Client: The target is a bacterial DUF86 domain-containing protein: MIDDIIINKSETIKRCIKRINEEYEDNPENLNEYRRQDSIILNIQRLCEACIDIATHIIRKKKLGVPQSSKDSFQILEDNKIIPKELSERLQGMVGFRNVAVHDYQTLNLSIVEKVVEDYIYDGIKLCKEIIKDQKEFKNL

The starting nanobody, numbered sequentially along its chain, is: QVQLVESGGGLVQAGGSLRLSCAASGSIYTYPELGWYRQAPGKQRELVAAIIDFDKTKYADSVKGRFTLSRDNAKNTVYLQMNSLKPEDTAVYYCNVKRMRSYWGQGTQVTVSS

A model of the two together, with the target as the first chain:
Amino acid sequence: MIDDIIINKSETIKRCIKRINEEYEDNPENLNEYRRQDSIILNIQRLCEACIDIATHIIRKKKLGVPQSSKDSFQILEDNKIIPKELSERLQGMVGFRNVAVHDYQTLNLSIVEKVVEDYIYDGIKLCKEIIKDQKEFKNL
Amino acid sequence: QVQLVESGGGLVQAGGSLRLSCAASGSIYTYPELGWYRQAPGKQRELVAAIIDFDKTKYADSVKGRFTLSRDNAKNTVYLQMNSLKPEDTAVYYCNVKRMRSYWGQGTQVTVSS
């Protein structure tokens, strides 16, 4: 029913969230410790990459075009009604954060990291649920 | 820190149904584990039904087929539909969510008369 790539990426997303929570411990002060900060940011990046990989996989499988960017991958899913607008916007926002973190790590705003850790990483779980739902509907067509 | 408030308990005859609700003060979709436990007088608190690892549902053997766990993430509410109730189901029912810490509600009494 669900292909192996979606299963694999879903498990990667769950592992990233688990690792982030182990380092964060629901305590924003832990973001001030460089070893924890490094691990958290790395796992946010890996989570974002897994989400993008899911999106590009579905775009390729359904022949929905060629994304012009990582953010465009989620826009294409939204335009084809595979994910809702709110989820698309939030996933695109998290990609924007990942892009800043990769290029300007030393000036990273910790209050944004806090918001990502406490909220935005869970959009990865929402994405998996929407894709699983779409896979079932696609097979039935 | 999330606060949980249970409702929907009460007195019901054996064979009847109840629906428990647990309203959360914050987002419930961020918790990999959430569900319901119960404690009868003089007994240990035991799992009734829970979502595990964001998407796997587990039921105690004693309630399988009679109870249904569900949630509404938009309303930050967890539900337990309890059908075919037995006197043995009499207990205080507690809502729980867990990430690194467990958070518990105050409990709601369910009493099933014969």

Consultant: Every structure and change in binding discussed here is predicted rather than measured.

Client: Are the binder mutations Tyr29→Ser, Asp55→Phe and Arg99→Pro likely to harm binding?

Consultant: In CDR1, Tyr29 hydrogen-bonds to target Asp119 and rests against Tyr122 and Lys126. Asp55 in CDR2 forms a salt bridge with target Lys14, and Arg99 in CDR3 forms one with Asp26 while touching Asn21. Yes, likely very harmful. No reliable pose emerges, perhaps because all three loops lose contacts.

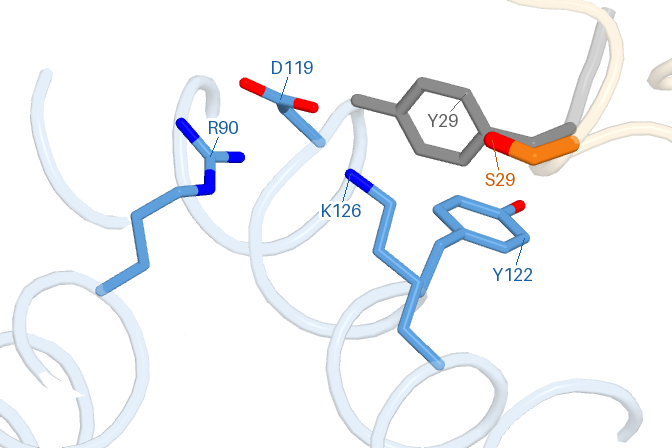
Tyr29→Ser overlaid on the earlier pose near target Asp119, Tyr122 and Lys126, with the old side chain gray, the new orange and target residues blue. These views use one predicted model apiece and draw its polar contacts as dashes; the discussion ignores those that don't recur across predictions.

Client: Rate Phe54→Val, Asp55→Trp and Arg99→Lys. Binder Phe54, in CDR2, lies against target Ile17, Tyr122 and Ile125.

Consultant: Very harmful, most likely, with no dependable pose. Lysine keeps the charge, but valine may underfill that hydrophobic patch, and tryptophan cannot form the Lys14 salt bridge.

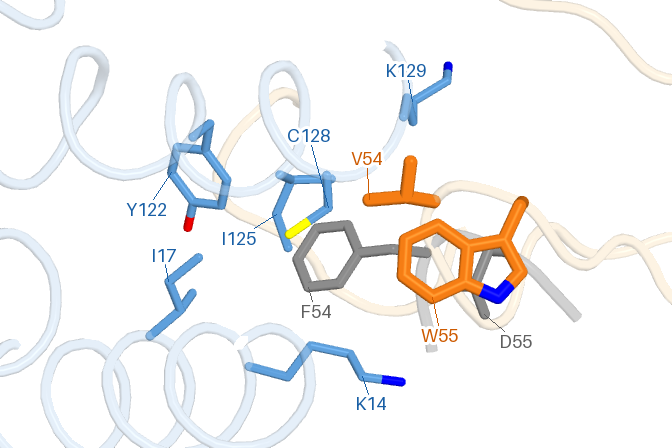
Phe54→Val and Asp55→Trp near target Lys14, Ile17, Tyr122 and Ile125.

Client: Are Asp53→Lys and Asp55→Gln expected to increase affinity? Both CDR2 aspartates pair with target Lys14, though Asp53 also sits near the like-charged Glu11.

Consultant: No; a large decrease is expected, and the binder cannot be placed confidently. Losing both acids and adding a positive charge near Lys14 probably outweighs any relief at Glu11.

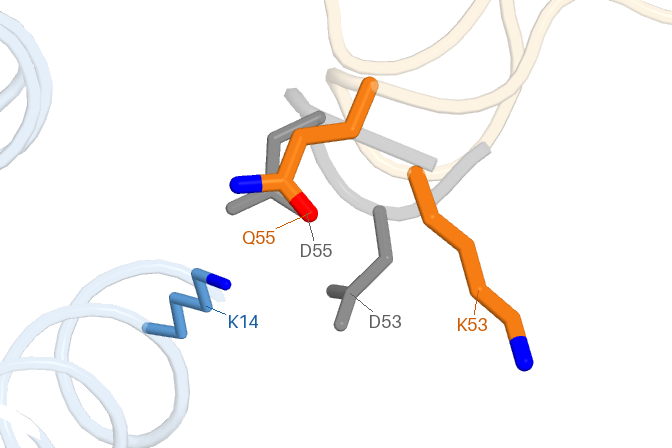
Asp53→Lys and Asp55→Gln beside target Lys14.

Client: Are Met100→Tyr and Arg101→Asn, in CDR3, likely to be harmful? Met100 touches target Asn21 and Glu22, while Arg101 only grazes Glu25 and Asp26.

Consultant: No, likely beneficial, making this the best design so far. Tyr100 lies against Glu25, and Asn101 makes a backbone hydrogen bond with Asp26. Either could help hold this target loop.

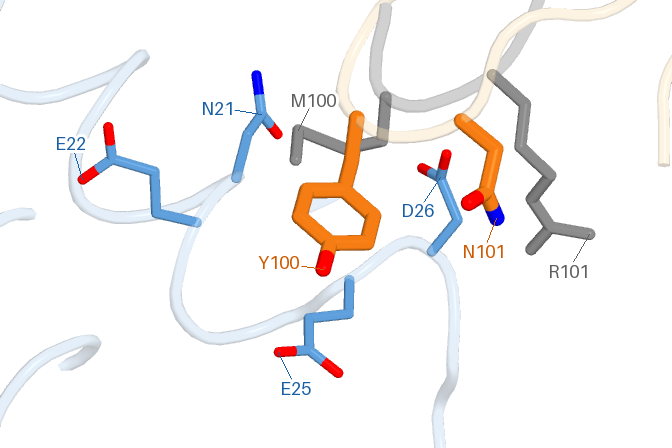
Met100→Tyr and Arg101→Asn near target Asn21, Glu22, Glu25 and Asp26.

Client: Rate Thr30→Arg and Phe54→Tyr on that design. Thr30, in CDR1, touches target Tyr122, as does Phe54.

Consultant: Neutral, most likely, so neither is kept. Arg30 retains Tyr122 and binds Glu118 through a salt bridge and a hydrogen bond to its backbone. Binder Arg99 also reaches Glu118, and binder Tyr103 bonds to Asp26. Tyr54 trades Ile17 for Lys14, which might offset those gains.

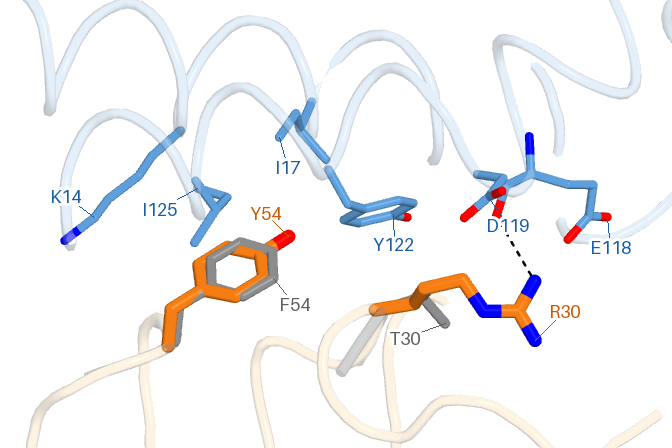
Phe54→Tyr and Thr30→Arg near target Lys14, Ile17, Glu118 and Tyr122.

Client: Are Arg99→Gln, Tyr100→Arg and Asn101→Val expected to increase affinity? These positions hold target Asn21, Glu25 and Asp26.

Consultant: No; a steep decrease is expected, without a credible pose. A positive charge one position along may be no substitute for Arg99's salt bridge.

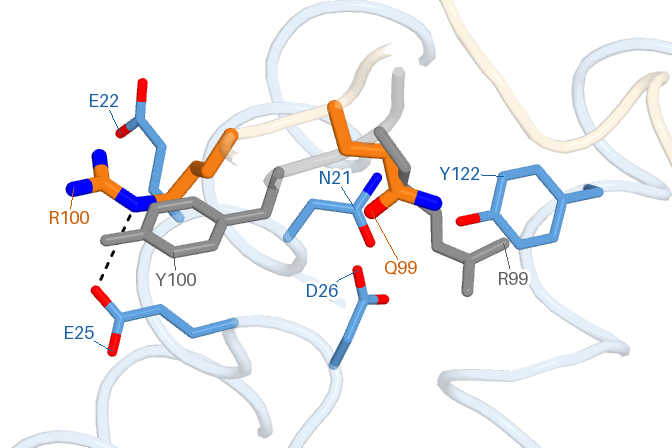
Arg99→Gln and Tyr100→Arg near target Asn21, Glu25 and Asp26.

Client: Are Tyr29→His, Asp55→Phe and Asn101→Arg likely to be harmful? The present residues bond to target Asp119, Lys14 and Asp26, respectively.

Consultant: Yes, likely harmful. His29 only brushes Asp119 and Tyr122, and Arg101 hardly meets the target. Phe55 spreads across Lys14, Ile125, Cys128, Lys129 and Ile132, but this and other new contacts apparently cannot replace the lost bonds.

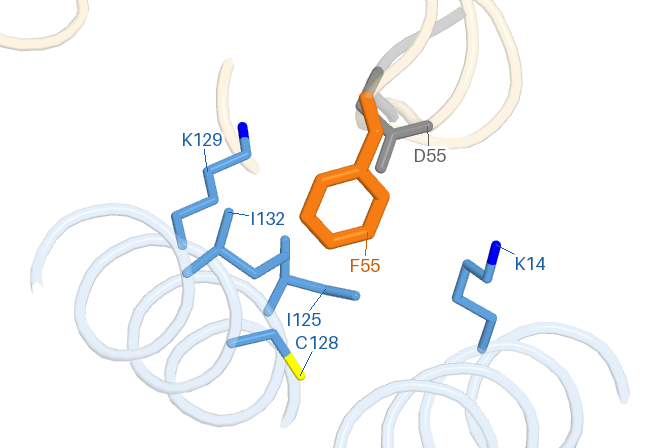
Asp55→Phe among target Lys14, Ile125, Cys128, Lys129 and Ile132.

Client: Rate Asp53→Arg, Asp55→Ala and Tyr103→Leu. Asp53 is near target Glu11, Asp55 pairs with Lys14, and Tyr103 in CDR3 skims Asp26.

Consultant: Very harmful, most likely, with no trustworthy pose. Again, making CDR2 more positive probably clashes with Lys14.

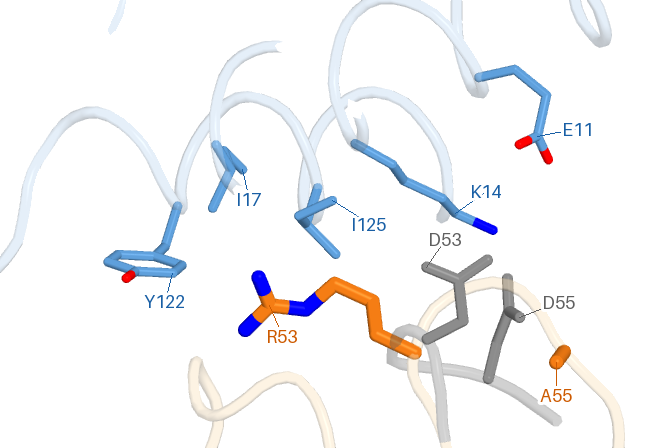
Asp53→Arg and Asp55→Ala overlaid on the earlier pose near target Glu11 and Lys14.

Client: Are Tyr29→Trp, Thr30→Arg and Asn101→Arg expected to increase affinity? Currently Tyr29 meets target Asp119, Tyr122 and Lys126, Thr30 meets Tyr122, and Asn101 bonds to Asp26.

Consultant: Yes, an increase is expected, and all three carry forward in the best design so far. Trp29 covers Ile125, Lys126 and Lys129. Arg30 forms a salt bridge with Asp119, hydrogen-bonds to Glu118's backbone, and leans on Tyr122 with a backbone hydrogen bond. Binder Arg99 adds a salt bridge to Glu118. Arg101 makes little contact, so the gain plausibly comes from CDR1's larger ring and complementary charge.

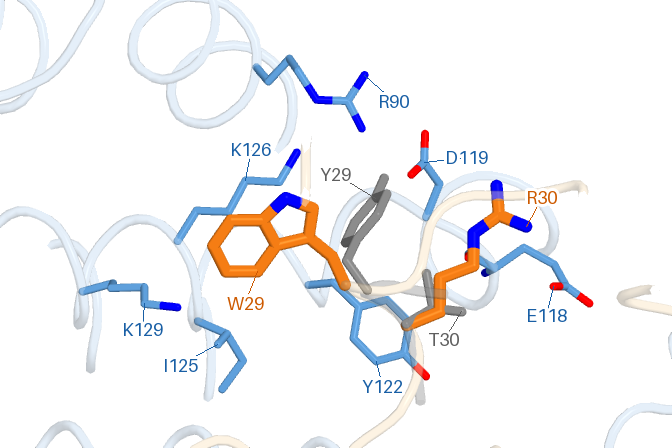
Tyr29→Trp and Thr30→Arg near target Glu118, Asp119, Tyr122, Ile125, Lys126 and Lys129.

Client: Are Asp53→Glu, Tyr100→Asn and Arg101→His likely to be harmful? Asp53 neighbors target Glu11, Tyr100 rests on Glu25, and Arg101 remains peripheral.

Consultant: Yes, likely harmful. Glu53 and His101 make only glancing contacts. Asn100 keeps Glu25 and bonds to Asn21's backbone, while Arg30 loses its hydrogen bond with Tyr122 and Arg99 gains one. These exchanges don't clearly explain the decline.

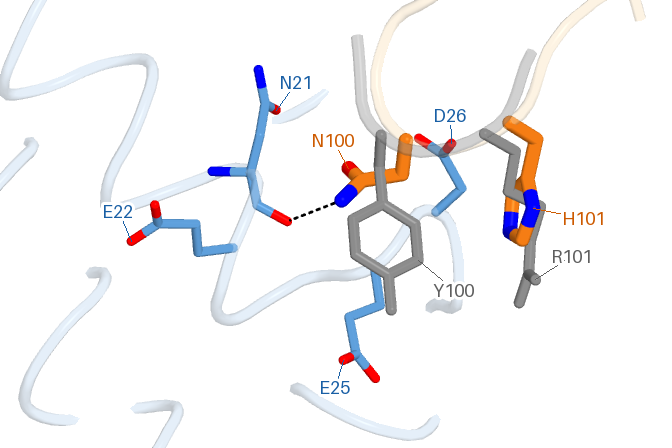
Tyr100→Asn and Arg101→His near target Asn21, Glu25 and Asp26.

Client: Rate Asp55→Pro, Arg99→Asn and Arg101→Phe. Asp55 pairs with target Lys14, Arg99 with Asp26 and Glu118, and Arg101 contributes little contact.

Consultant: Very harmful, most likely. No convincing pose appears, presumably because neither proline nor asparagine can form those salt bridges.

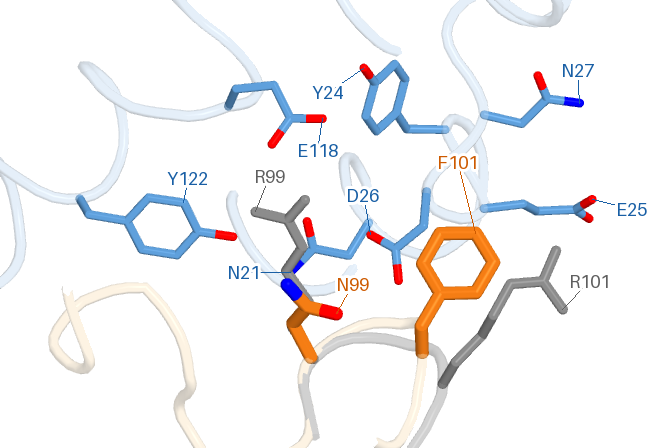
Arg99→Asn and Arg101→Phe overlaid on the earlier pose near target Glu25, Asp26 and Glu118.

Client: Are Phe54→Val and Arg99→Pro expected to increase affinity? Phe54 still covers the target's hydrophobic patch, and Arg99 spans Asp26 and Glu118.

Consultant: No; a large decrease is expected, and the pose is unresolved. Valine offers less surface, while proline removes the charge and may distort CDR3.

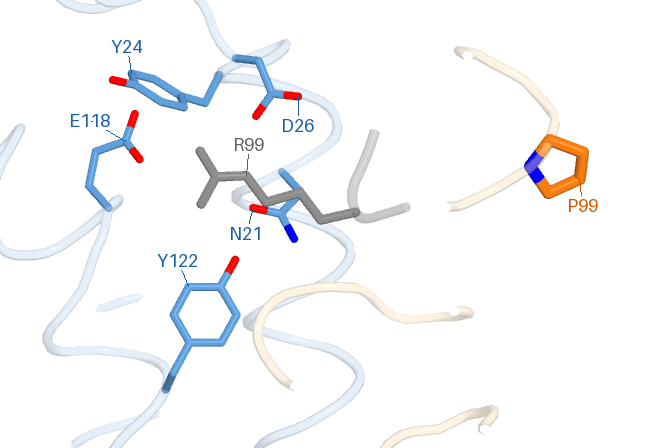
Arg99→Pro overlaid on the earlier pose near target Asn21, Asp26 and Glu118.

Client: Are Phe54→Arg and Arg99→His, at those same contacts, likely to be harmful?

Consultant: Yes, likely very harmful, again with no reliable pose. Arginine probably suits the isoleucines poorly, and the shorter, mostly neutral histidine is unlikely to bridge two acids.

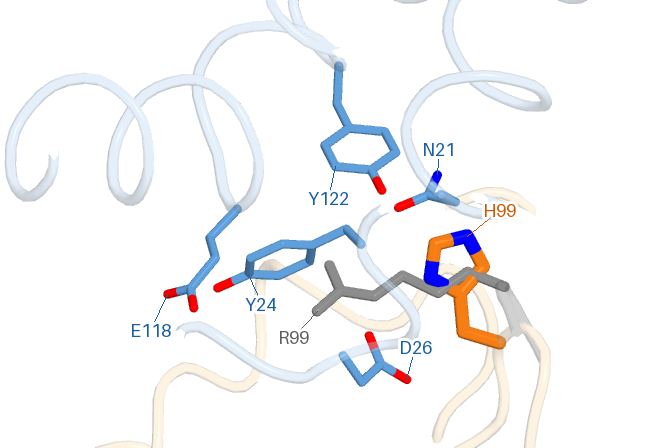
Arg99→His near target Asn21, Asp26 and Glu118.

Client: Rate Arg30→Ser and Tyr100→Met. Arg30 holds target Glu118, Asp119 and Tyr122, and Tyr100 touches Glu25.

Consultant: Very harmful, most likely. Ser30 merely touches Tyr122, Met100 returns to Asn21 and Glu22, and binder Arg99 loses its Glu118 salt bridge. Weaker pairing with the acidic patch is a plausible cause, though the methionine may share responsibility.

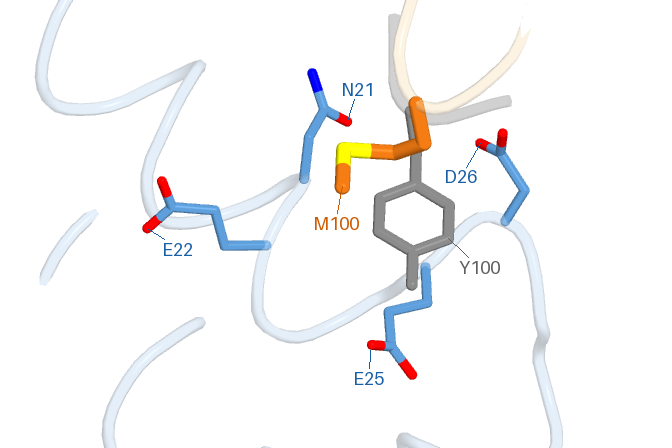
Tyr100→Met near target Asn21, Glu22 and Glu25.

Client: Are Phe54→Val and Arg101→Tyr expected to increase affinity? Phe54 contacts target Ile17, Tyr122 and Ile125, while Arg101 skims Glu25 and Asp26.

Consultant: No; a large decrease is expected. Tyr101 gains contact and a backbone hydrogen bond with Asp26. However, Val54 gives up Ile17 and Tyr122 for Lys14 and Lys129, and binder Trp29 slips off Ile125 and Lys129, suggesting that the ring at 54 helps seat the binder.

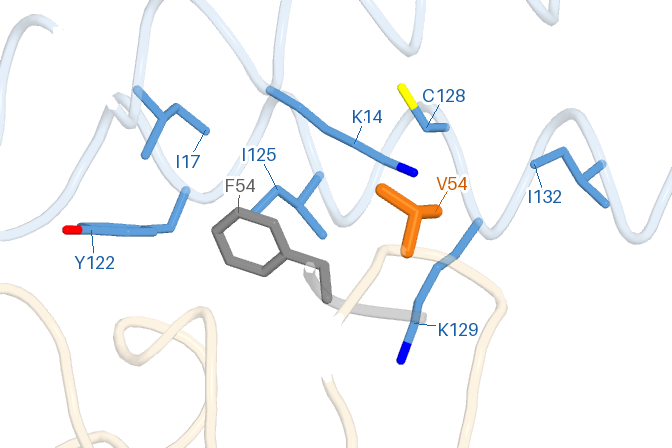
Phe54→Val near target Lys14, Ile17, Tyr122, Ile125 and Lys129.

Client: Which candidate is best overall?

Consultant: The one differing from the start by Tyr29→Trp, Thr30→Arg and Met100→Tyr. It is predicted to bind far better, with moderate confidence in its interface: QVQLVESGGGLVQAGGSLRLSCAASGSIWRYPELGWYRQAPGKQRELVAAIIDFDKTKYADSVKGRFTLSRDNAKNTVYLQMNSLKPEDTAVYYCNVKRYRSYWGQGTQVTVSS

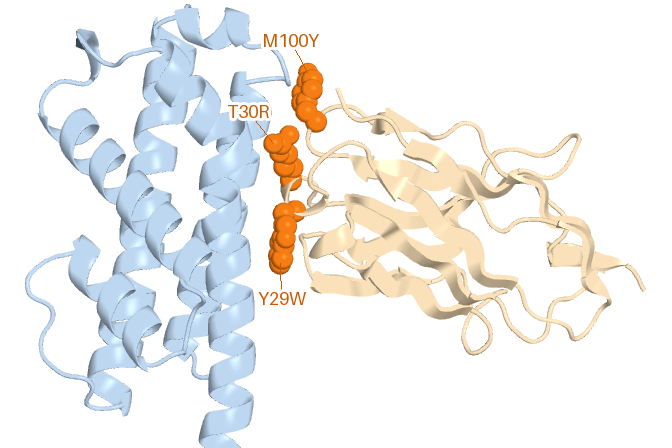
The final complex, with the target pale blue, the binder pale orange and the changed side chains as orange spheres.

Client: What does this target want from a binder?

Consultant: The predictions favor large aromatics at binder positions 29 and 54, with tryptophan over target Ile125, Lys126 and Lys129, and phenylalanine over Ile17, Tyr122 and Ile125. They favor arginines at 30 and 99 for the acidic Glu118, Asp119 and Asp26, aspartate at 55 for Lys14, and tyrosine at 100 against Glu25. Position 101 seems less demanding.

They disfavor shrinking the aromatics, adding positive charge to CDR2, and replacing Asp55 or Arg99. Since every candidate combines mutations, each individual preference remains an inference.